# Mutating a nanobody against an Acetobacter Arm DNA-binding domain-containing protein

Target, an Arm DNA-binding domain-containing protein from Acetobacter: MLTDTGVKTAKARDKAYRLADSEGLFIHVMPTGKKFWRMRYRSSGKEQTLTFGPSPSVSLREAQWYAR

Starting nanobody, numbered sequentially rather than by an antibody scheme: QVQLQESGGGLVQAGGSLRLSCAASGRTRRIFRMGWFRQAPGKEREFVATILGYSGTTYYTDSVKGRFTISRDNAKNTVYLQMNSLKPDDTAVYYCAATLNYSDDYSDESKYEYWGQGTQVTVSS

In silico complex, binder last:
Amino acid sequence: MLTDTGVKTAKARDKAYRLADSEGLFIHVMPTGKKFWRMRYRSSGKEQTLTFGPSPSVSLREAQWYAR
Amino acid sequence: QVQLQESGGGLVQAGGSLRLSCAASGRTRRIFRMGWFRQAPGKEREFVATILGYSGTTYYTDSVKGRFTISRDNAKNTVYLQMNSLKPDDTAVYYCAATLNYSDDYSDESKYEYWGQGTQVTVSS
């Protein structure tokens, strides 16, 4: 489970990386420092990704609501 | 799969009101955005109104501001379009649309993944 502080303080790295929450939700941290809420799930045996918007404009609570 | 069903269209005199409904079934608790588009005869389909699933924030095309109100009932997975002070120029097929994905451009129909079959609204003078 992520926290508001954990998302806020996540720093950019040389490559994009993910910090997992629950239910397939994660924050995607880009090398530029931009952060996007995304959700990974399987549909018909294929992995799919939804995007719920940028942090912090979209809050952890809002992203979790969409992921349910 | 999300399925959308519009209702509430019909014939109304100018100055009148109609309330459209759009019921969503399937994955309705996680719909990012639902909205309305319309297509008049001989014209391209145009954006009317949209509402965000979580916050309830609304956006409208300029020609309907102050006359149309979009609202939602998450318990029923339904959005509504209250159309007041109707004008003949509002005559169109009204389509409900929905997306599970974020996008900045709420008025771009290509960003909406699911569509209803449409309901006719006719405003006579």
């Amino acid at each position: 489970m992520l926290t508001d502080t954990g998302v806020k303080t996540a720093k950019a790295r040389d490559k994009a990386y993910r910090l997992a929450d629950s239910e397939g939700l994660f924050i995607h941290v880009m090398p530029t420092g931009k952060k996007f809420w995304r959700m990974r799930y399987r549909s018909s045996g294929k992995e799919q990704t939804l995007t719920f918007g940028p942090s912090p404009s979209v809050s952890l609570r809002e992203a979790q609501w969409y992921a349910r | 799969q999300v399925q959308l069903q519009e209702s509430g269209g019909g014939l109304v005199q100018a100055g009148g009101s109609l309330r459209l409904s759009c019921a969503a079934s399937g994955r309705t608790r996680r719909i990012f955005r639902m909205g309305w588009f319309r297509q008049a005869p001989g014209k391209e389909r145009e954006f009317v109104a949209t509402i965000l699933g979580y916050s309830g924030t609304t956006y409208y095309t300029d020609s309907v501001k102050g006359r149309f109100t979009i609202s939602r009932d998450n318990a029923k997975n339904t959005v509504y379009l209250q159309m007041n002070s109707l004008k003949p120029d509002d005559t169109a097929v009204y389509y409900c649309a929905a997306t599970l994905n974020y996008s900045d451009d709420y008025s771009d129909e290509s960003k909406y993944e699911y569509w209803g079959q449409g309901t006719q609204v006719t405003v006579s003078s």

All structures and outcomes here come from computer predictions, and none has been measured.

## Trial 1: R30→H

The nanobody's R30, in CDR1, only grazes the target's W65, Y66 and R68. With histidine there, the design ranks lower than the start. H30 rests against the target's M39, L50 and A67 and hydrogen-bonds to the backbone of Y66. These new contacts do not explain the drop, though arginine's reach or charge may matter.

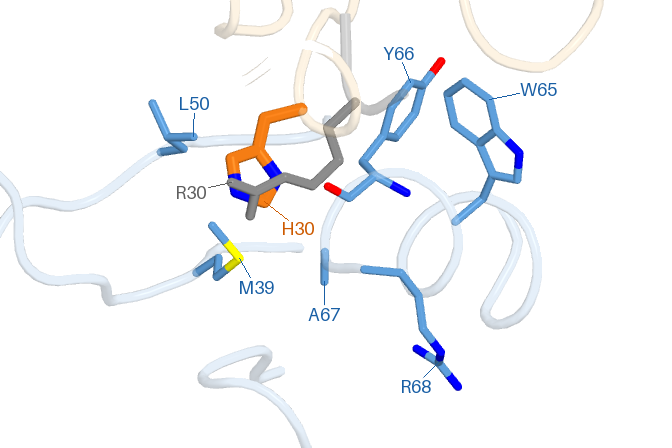
R30→H near the target's M39, L50 and W65 to R68, with the old side chain gray, the new one orange and target residues blue. Here and below, any dashes link polar atoms that lie close in one sampled model; the text follows the consensus of the predictions, so the two can differ.

## Trial 2: F32→V + Y102→Q

F32, in CDR1, leans on the target's Y66. Y102, in CDR3, lies along target residues T51, F52, G53 and P54 and makes a backbone-to-backbone hydrogen bond with T51. The double mutant ranks far lower and has no reliable predicted placement. Losing two aromatic rings may remove too much contact surface, but the mutations' separate effects are unknown.

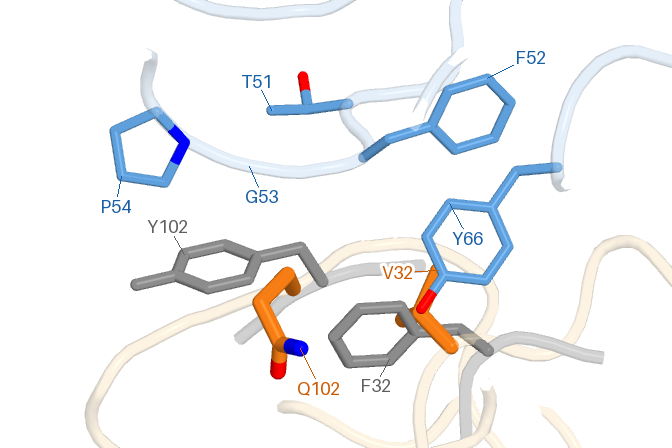
F32→V + Y102→Q with the target's T51, F52, G53, P54 and Y66.

## Trial 3: R30→S

Serine replaces the arginine that brushes the target's W65, Y66 and R68. The design falls far below the start, and the prediction cannot settle on how it docks. Serine is short and neutral, so this result also hints that R30 contributes more than its light contacts suggest.

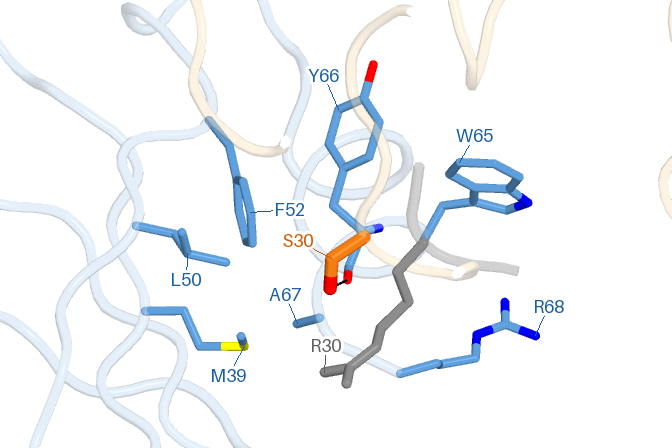
R30→S among target residues including W65, Y66 and R68.

## Trial 4: R29→F

The neighboring CDR1 arginine, R29, has no consistent contact with the target. Changing it to phenylalanine ranks far lower, with no dependable binding arrangement. The starting contacts offer no explanation; a hydrophobic ring in place of a flexible, charged chain might alter how the loop sits.

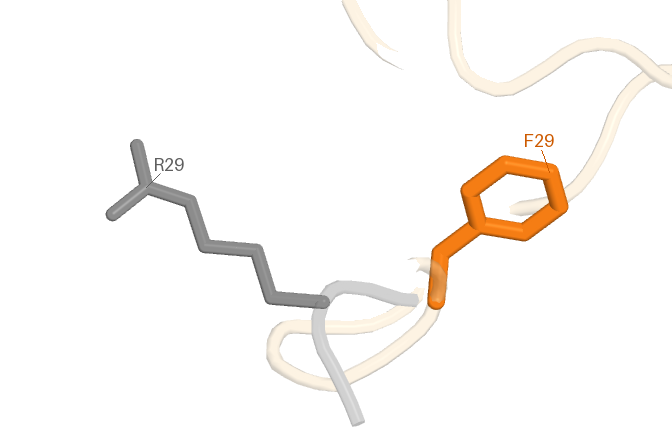
R29→F laid onto the earlier design's pose, with no target residue close enough to draw.

## Trial 5: F32→L

This trial puts leucine in place of F32, whose ring contacts the target's Y66. It ranks higher and becomes the running best. L32 keeps Y66 and also reaches the target's F52. A branched aliphatic side chain probably fits against these two aromatics more easily than a rigid ring does, while keeping the contact hydrophobic.

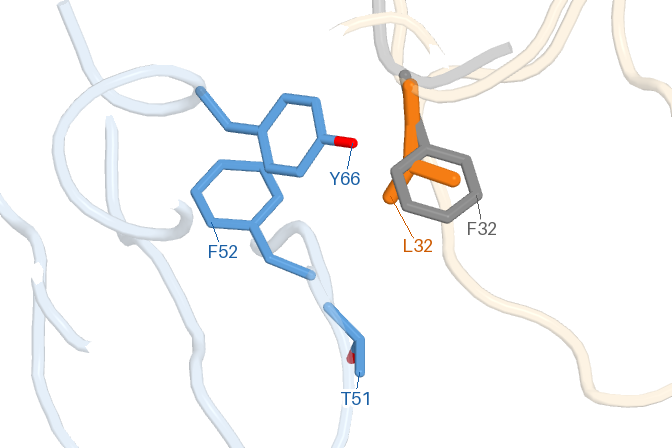
F32→L beside the target's T51, F52 and Y66.

## Trial 6: I31→W + G53→M

The nanobody's I31, in CDR1, and G53, in CDR2, both skim the target's W65 and Y66. The pair ranks higher than the running best, and both mutations are carried forward with L32.

W31 still makes only glancing contact, whereas M53 settles against the target's W65. The nanobody's Y102 stops packing against T51 but keeps its backbone bond. Methionine's flexible, nonpolar chain suits a tryptophan ring and could explain the gain, although neither mutation is tested alone.

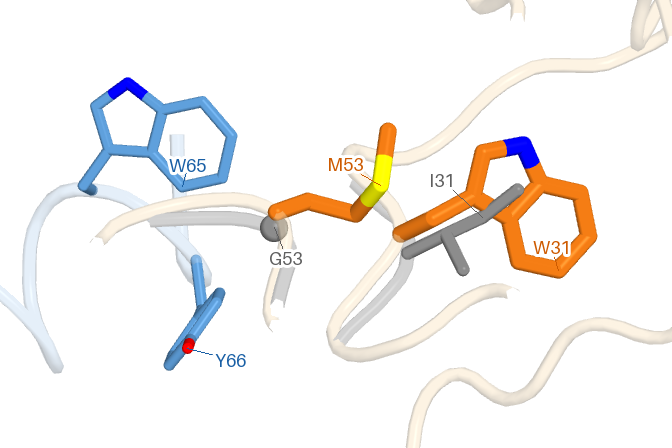
I31→W + G53→M next to the target's W65 and Y66.

## Trial 7: L52→R + E113→D

L52, in CDR2, has marginal contact with the target's Y66, and E113, in CDR3, has no regular target partner. The design ranks about level with the running best, which stays in place. R52 forms a salt bridge with the target's E62, while D113 remains out of contact. The cost of stripping water from the two charges may offset their attraction.

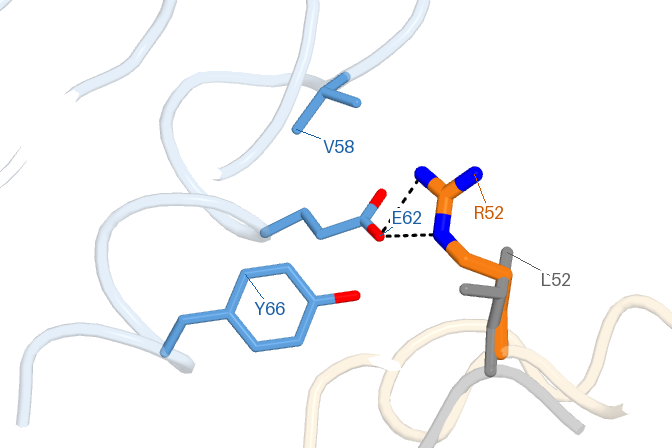
L52→R with the target's V58, E62 and Y66.

## Trial 8: L32→Q + L100→F

L32 sits against the target's F52 and Y66, and L100, in CDR3, against its L50. Together these mutations rank lower. Q32 keeps Y66 but loses F52, and F100 finds no partner beyond L50. The nanobody's R29 also loses a contact it has in the running best, with the target's Y41. A polar amide plausibly suits the aromatic patch less well than leucine, but F100 may contribute too.

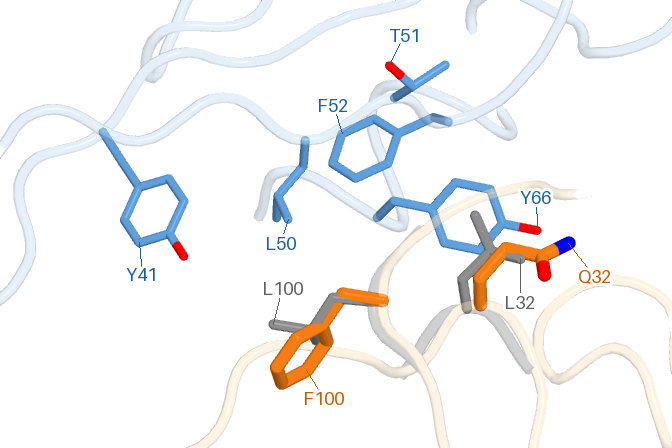
L32→Q + L100→F with the target's Y41, L50, T51, F52 and Y66.

## Trial 9: L52→R + D108→S

L52, at the fringe of the target's Y66, now changes together with D108, a CDR3 residue without lasting target contact. The ranking hardly moves, and neither mutation is kept. R52 again pairs with the target's E62, S108 finds no steady partner, and the nanobody's Y102 regains its packing against T51. These additions bring no net predicted benefit.

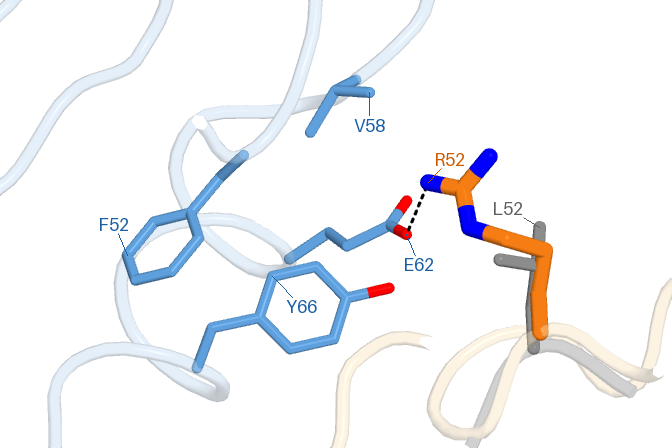
L52→R near the target's F52, V58, E62 and Y66.

## Trial 10: Y54→I

Y54, in CDR2, lies across E62, W65 and Y66 on a target helix. Isoleucine here ranks far lower. I54 touches the same three residues and makes a backbone hydrogen bond to Y66. Elsewhere, the nanobody's R29 bonds to the backbone of the target's R68 and Y102 recovers its T51 packing, but M53 loses W65.

Tyrosine's broad ring may cover the helix and support M53 in a way isoleucine cannot. Touching the same residues does not guarantee the same fit.

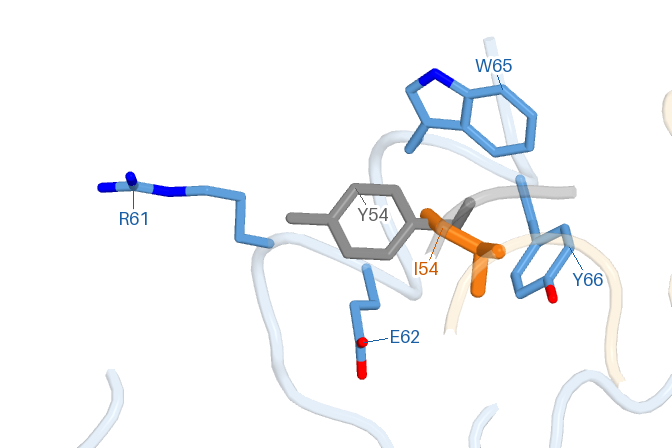
Y54→I against the target's R61, E62, W65 and Y66.

## Trial 11: R30→Y

In the running best, R30 lies against the target's W65 and R68 and hydrogen-bonds to the backbone of W65. The tyrosine variant ranks lower. Y30 preserves both packing contacts but loses the hydrogen bond. Arginine's long chain, tipped with hydrogen-bond donors, probably reaches that backbone in a way a stiff ring cannot.

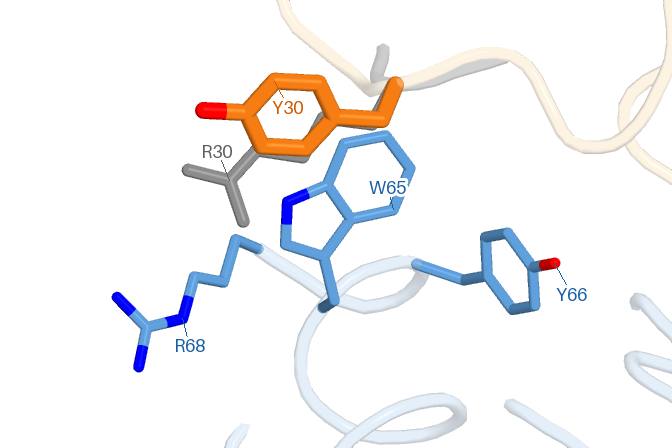
R30→Y beside the target's W65, Y66 and R68.

## Trial 12: R30→W

Tryptophan now replaces R30, with its W65 backbone bond and its packing against the target's W65 and R68. The result ranks far lower than the running best. W30 contacts R68 and bonds to its backbone, but gives up W65. Together with histidine, serine and tyrosine, this suggests that neither bulk nor a different hydrogen bond substitutes for arginine's reach and charge.

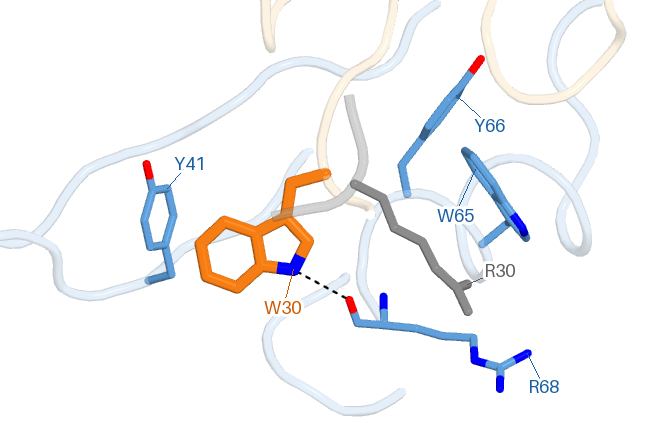
R30→W with the target's Y41, W65, Y66 and R68.

## Trial 13: L52→R

Here L52, which just brushes the target's Y66, is mutated alone. The design ranks about the same as the running best and is not adopted. The salt bridge to the target's E62 appears again, so the partner mutations in trials 7 and 9 are unlikely to be hiding a benefit from it.

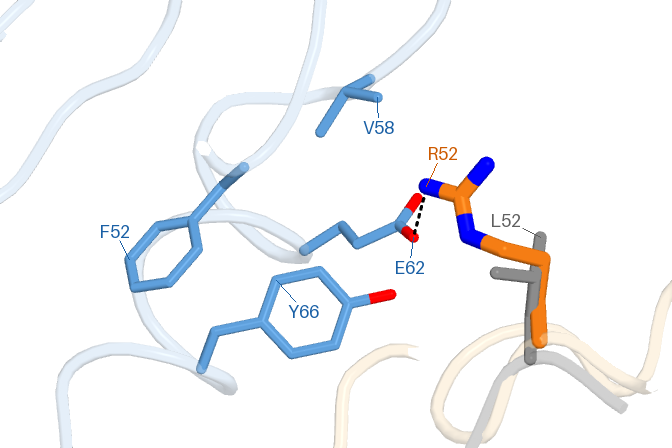
L52→R alongside the target's F52, V58, E62 and Y66.

## Trial 14: Y54→F + Y102→N

Y54 covers the target's E62, W65 and Y66, while Y102 covers its F52, G53 and P54 and bonds to the T51 backbone. This combination ranks far lower and yields no trustworthy docking. As in trial 2, a smaller amide replaces the ring of Y102, which suggests that the ring matters. Both trials carry a second mutation, however, so neither proves it.

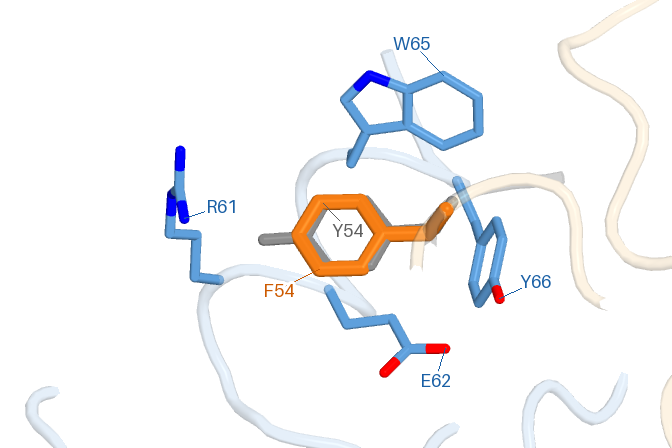
Y54→F with the target's R61, E62, W65 and Y66.

## Trial 15: Y54→F + N101→K

The mutation at Y54, on the target's E62, W65 and Y66, is now paired with one at CDR3's N101, which touches the target's L50 and hydrogen-bonds to the T51 backbone. The design lands far lower in the ranking.

F54 keeps all three partners and adds the target's R61. K101 keeps L50 but loses the hydrogen bond, and the nanobody's R29 loses Y41. Asparagine's short amide probably suits the edge of the target's strand better than lysine does. Still, both designs with F54 fare poorly, so the missing tyrosine hydroxyl could also matter.

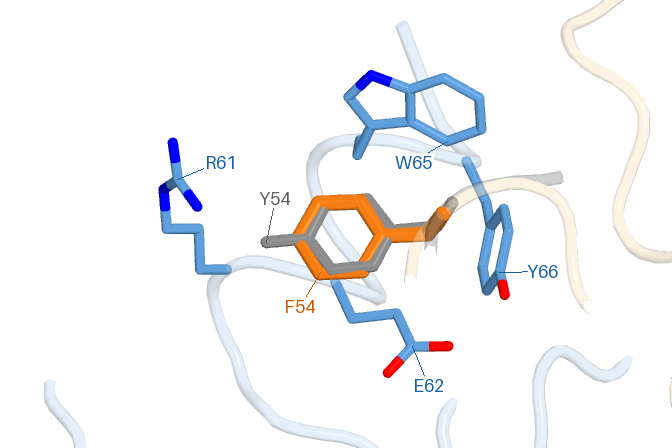
Y54→F near the target's R61, E62, W65 and Y66.

## Trial 16: R29→F + R30→V

In the running best, R29 rests on the target's M39 and Y41 and bonds to the A67 backbone. R30 engages the target's W65 and R68, bonding to the W65 backbone. Replacing both ranks far lower, and the nanobody cannot be placed with confidence. Neither new side chain can donate a hydrogen bond or supply a charge, a likely handicap given the single mutations at these positions.

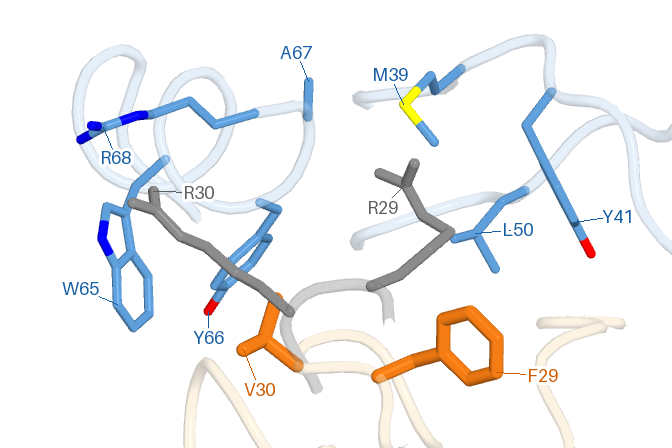
R29→F + R30→V among target residues including M39, Y41, W65, A67 and R68.

## What this target wants from a binder

The overall best is the trial 6 design, carrying I31→W + F32→L + G53→M. It ranks far higher than the start, and its predicted interface is moderately confident.

Final sequence: QVQLQESGGGLVQAGGSLRLSCAASGRTRRWLRMGWFRQAPGKEREFVATILMYSGTTYYTDSVKGRFTISRDNAKNTVYLQMNSLKPDDTAVYYCAATLNYSDDYSDESKYEYWGQGTQVTVSS

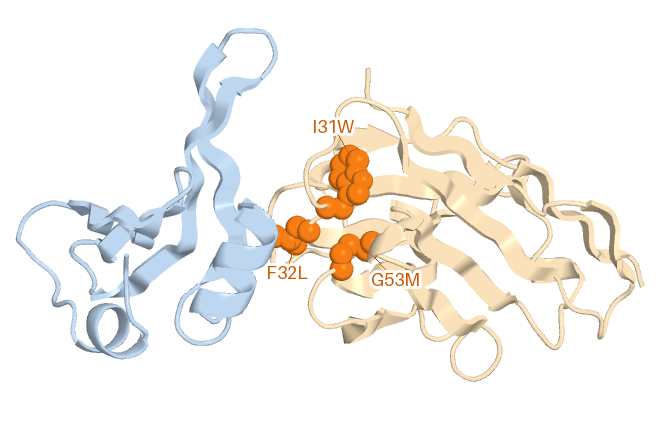
The whole final complex, with the target pale blue, the nanobody pale orange and side chains that differ from the start as orange spheres.

The predictions favor nonpolar and aromatic cover for the target's F52, W65 and Y66. On the nanobody, that means leucine at 32, tyrosine at 54, and M53 together with W31, whose individual contributions remain unresolved. Framework residue N74 also contacts W65, though its role is untested.

In CDR1, they favor arginine at both 29 and 30, where long chains combine packing with hydrogen bonds to the target's backbone at A67 and W65. Along the target's stretch from L50 to P54, they favor keeping the nanobody's L100 for hydrophobic contact, N101 for its bond to T51, and Y102 for its ring and backbone pairing. These CDR3 preferences rest only on paired mutations.

The predictions argue against replacing either arginine, trading Y54 for isoleucine and, less certainly, placing polar amides at 32 or 102. A salt bridge from nanobody position 52 to the target's E62 is tolerated but brings no predicted gain.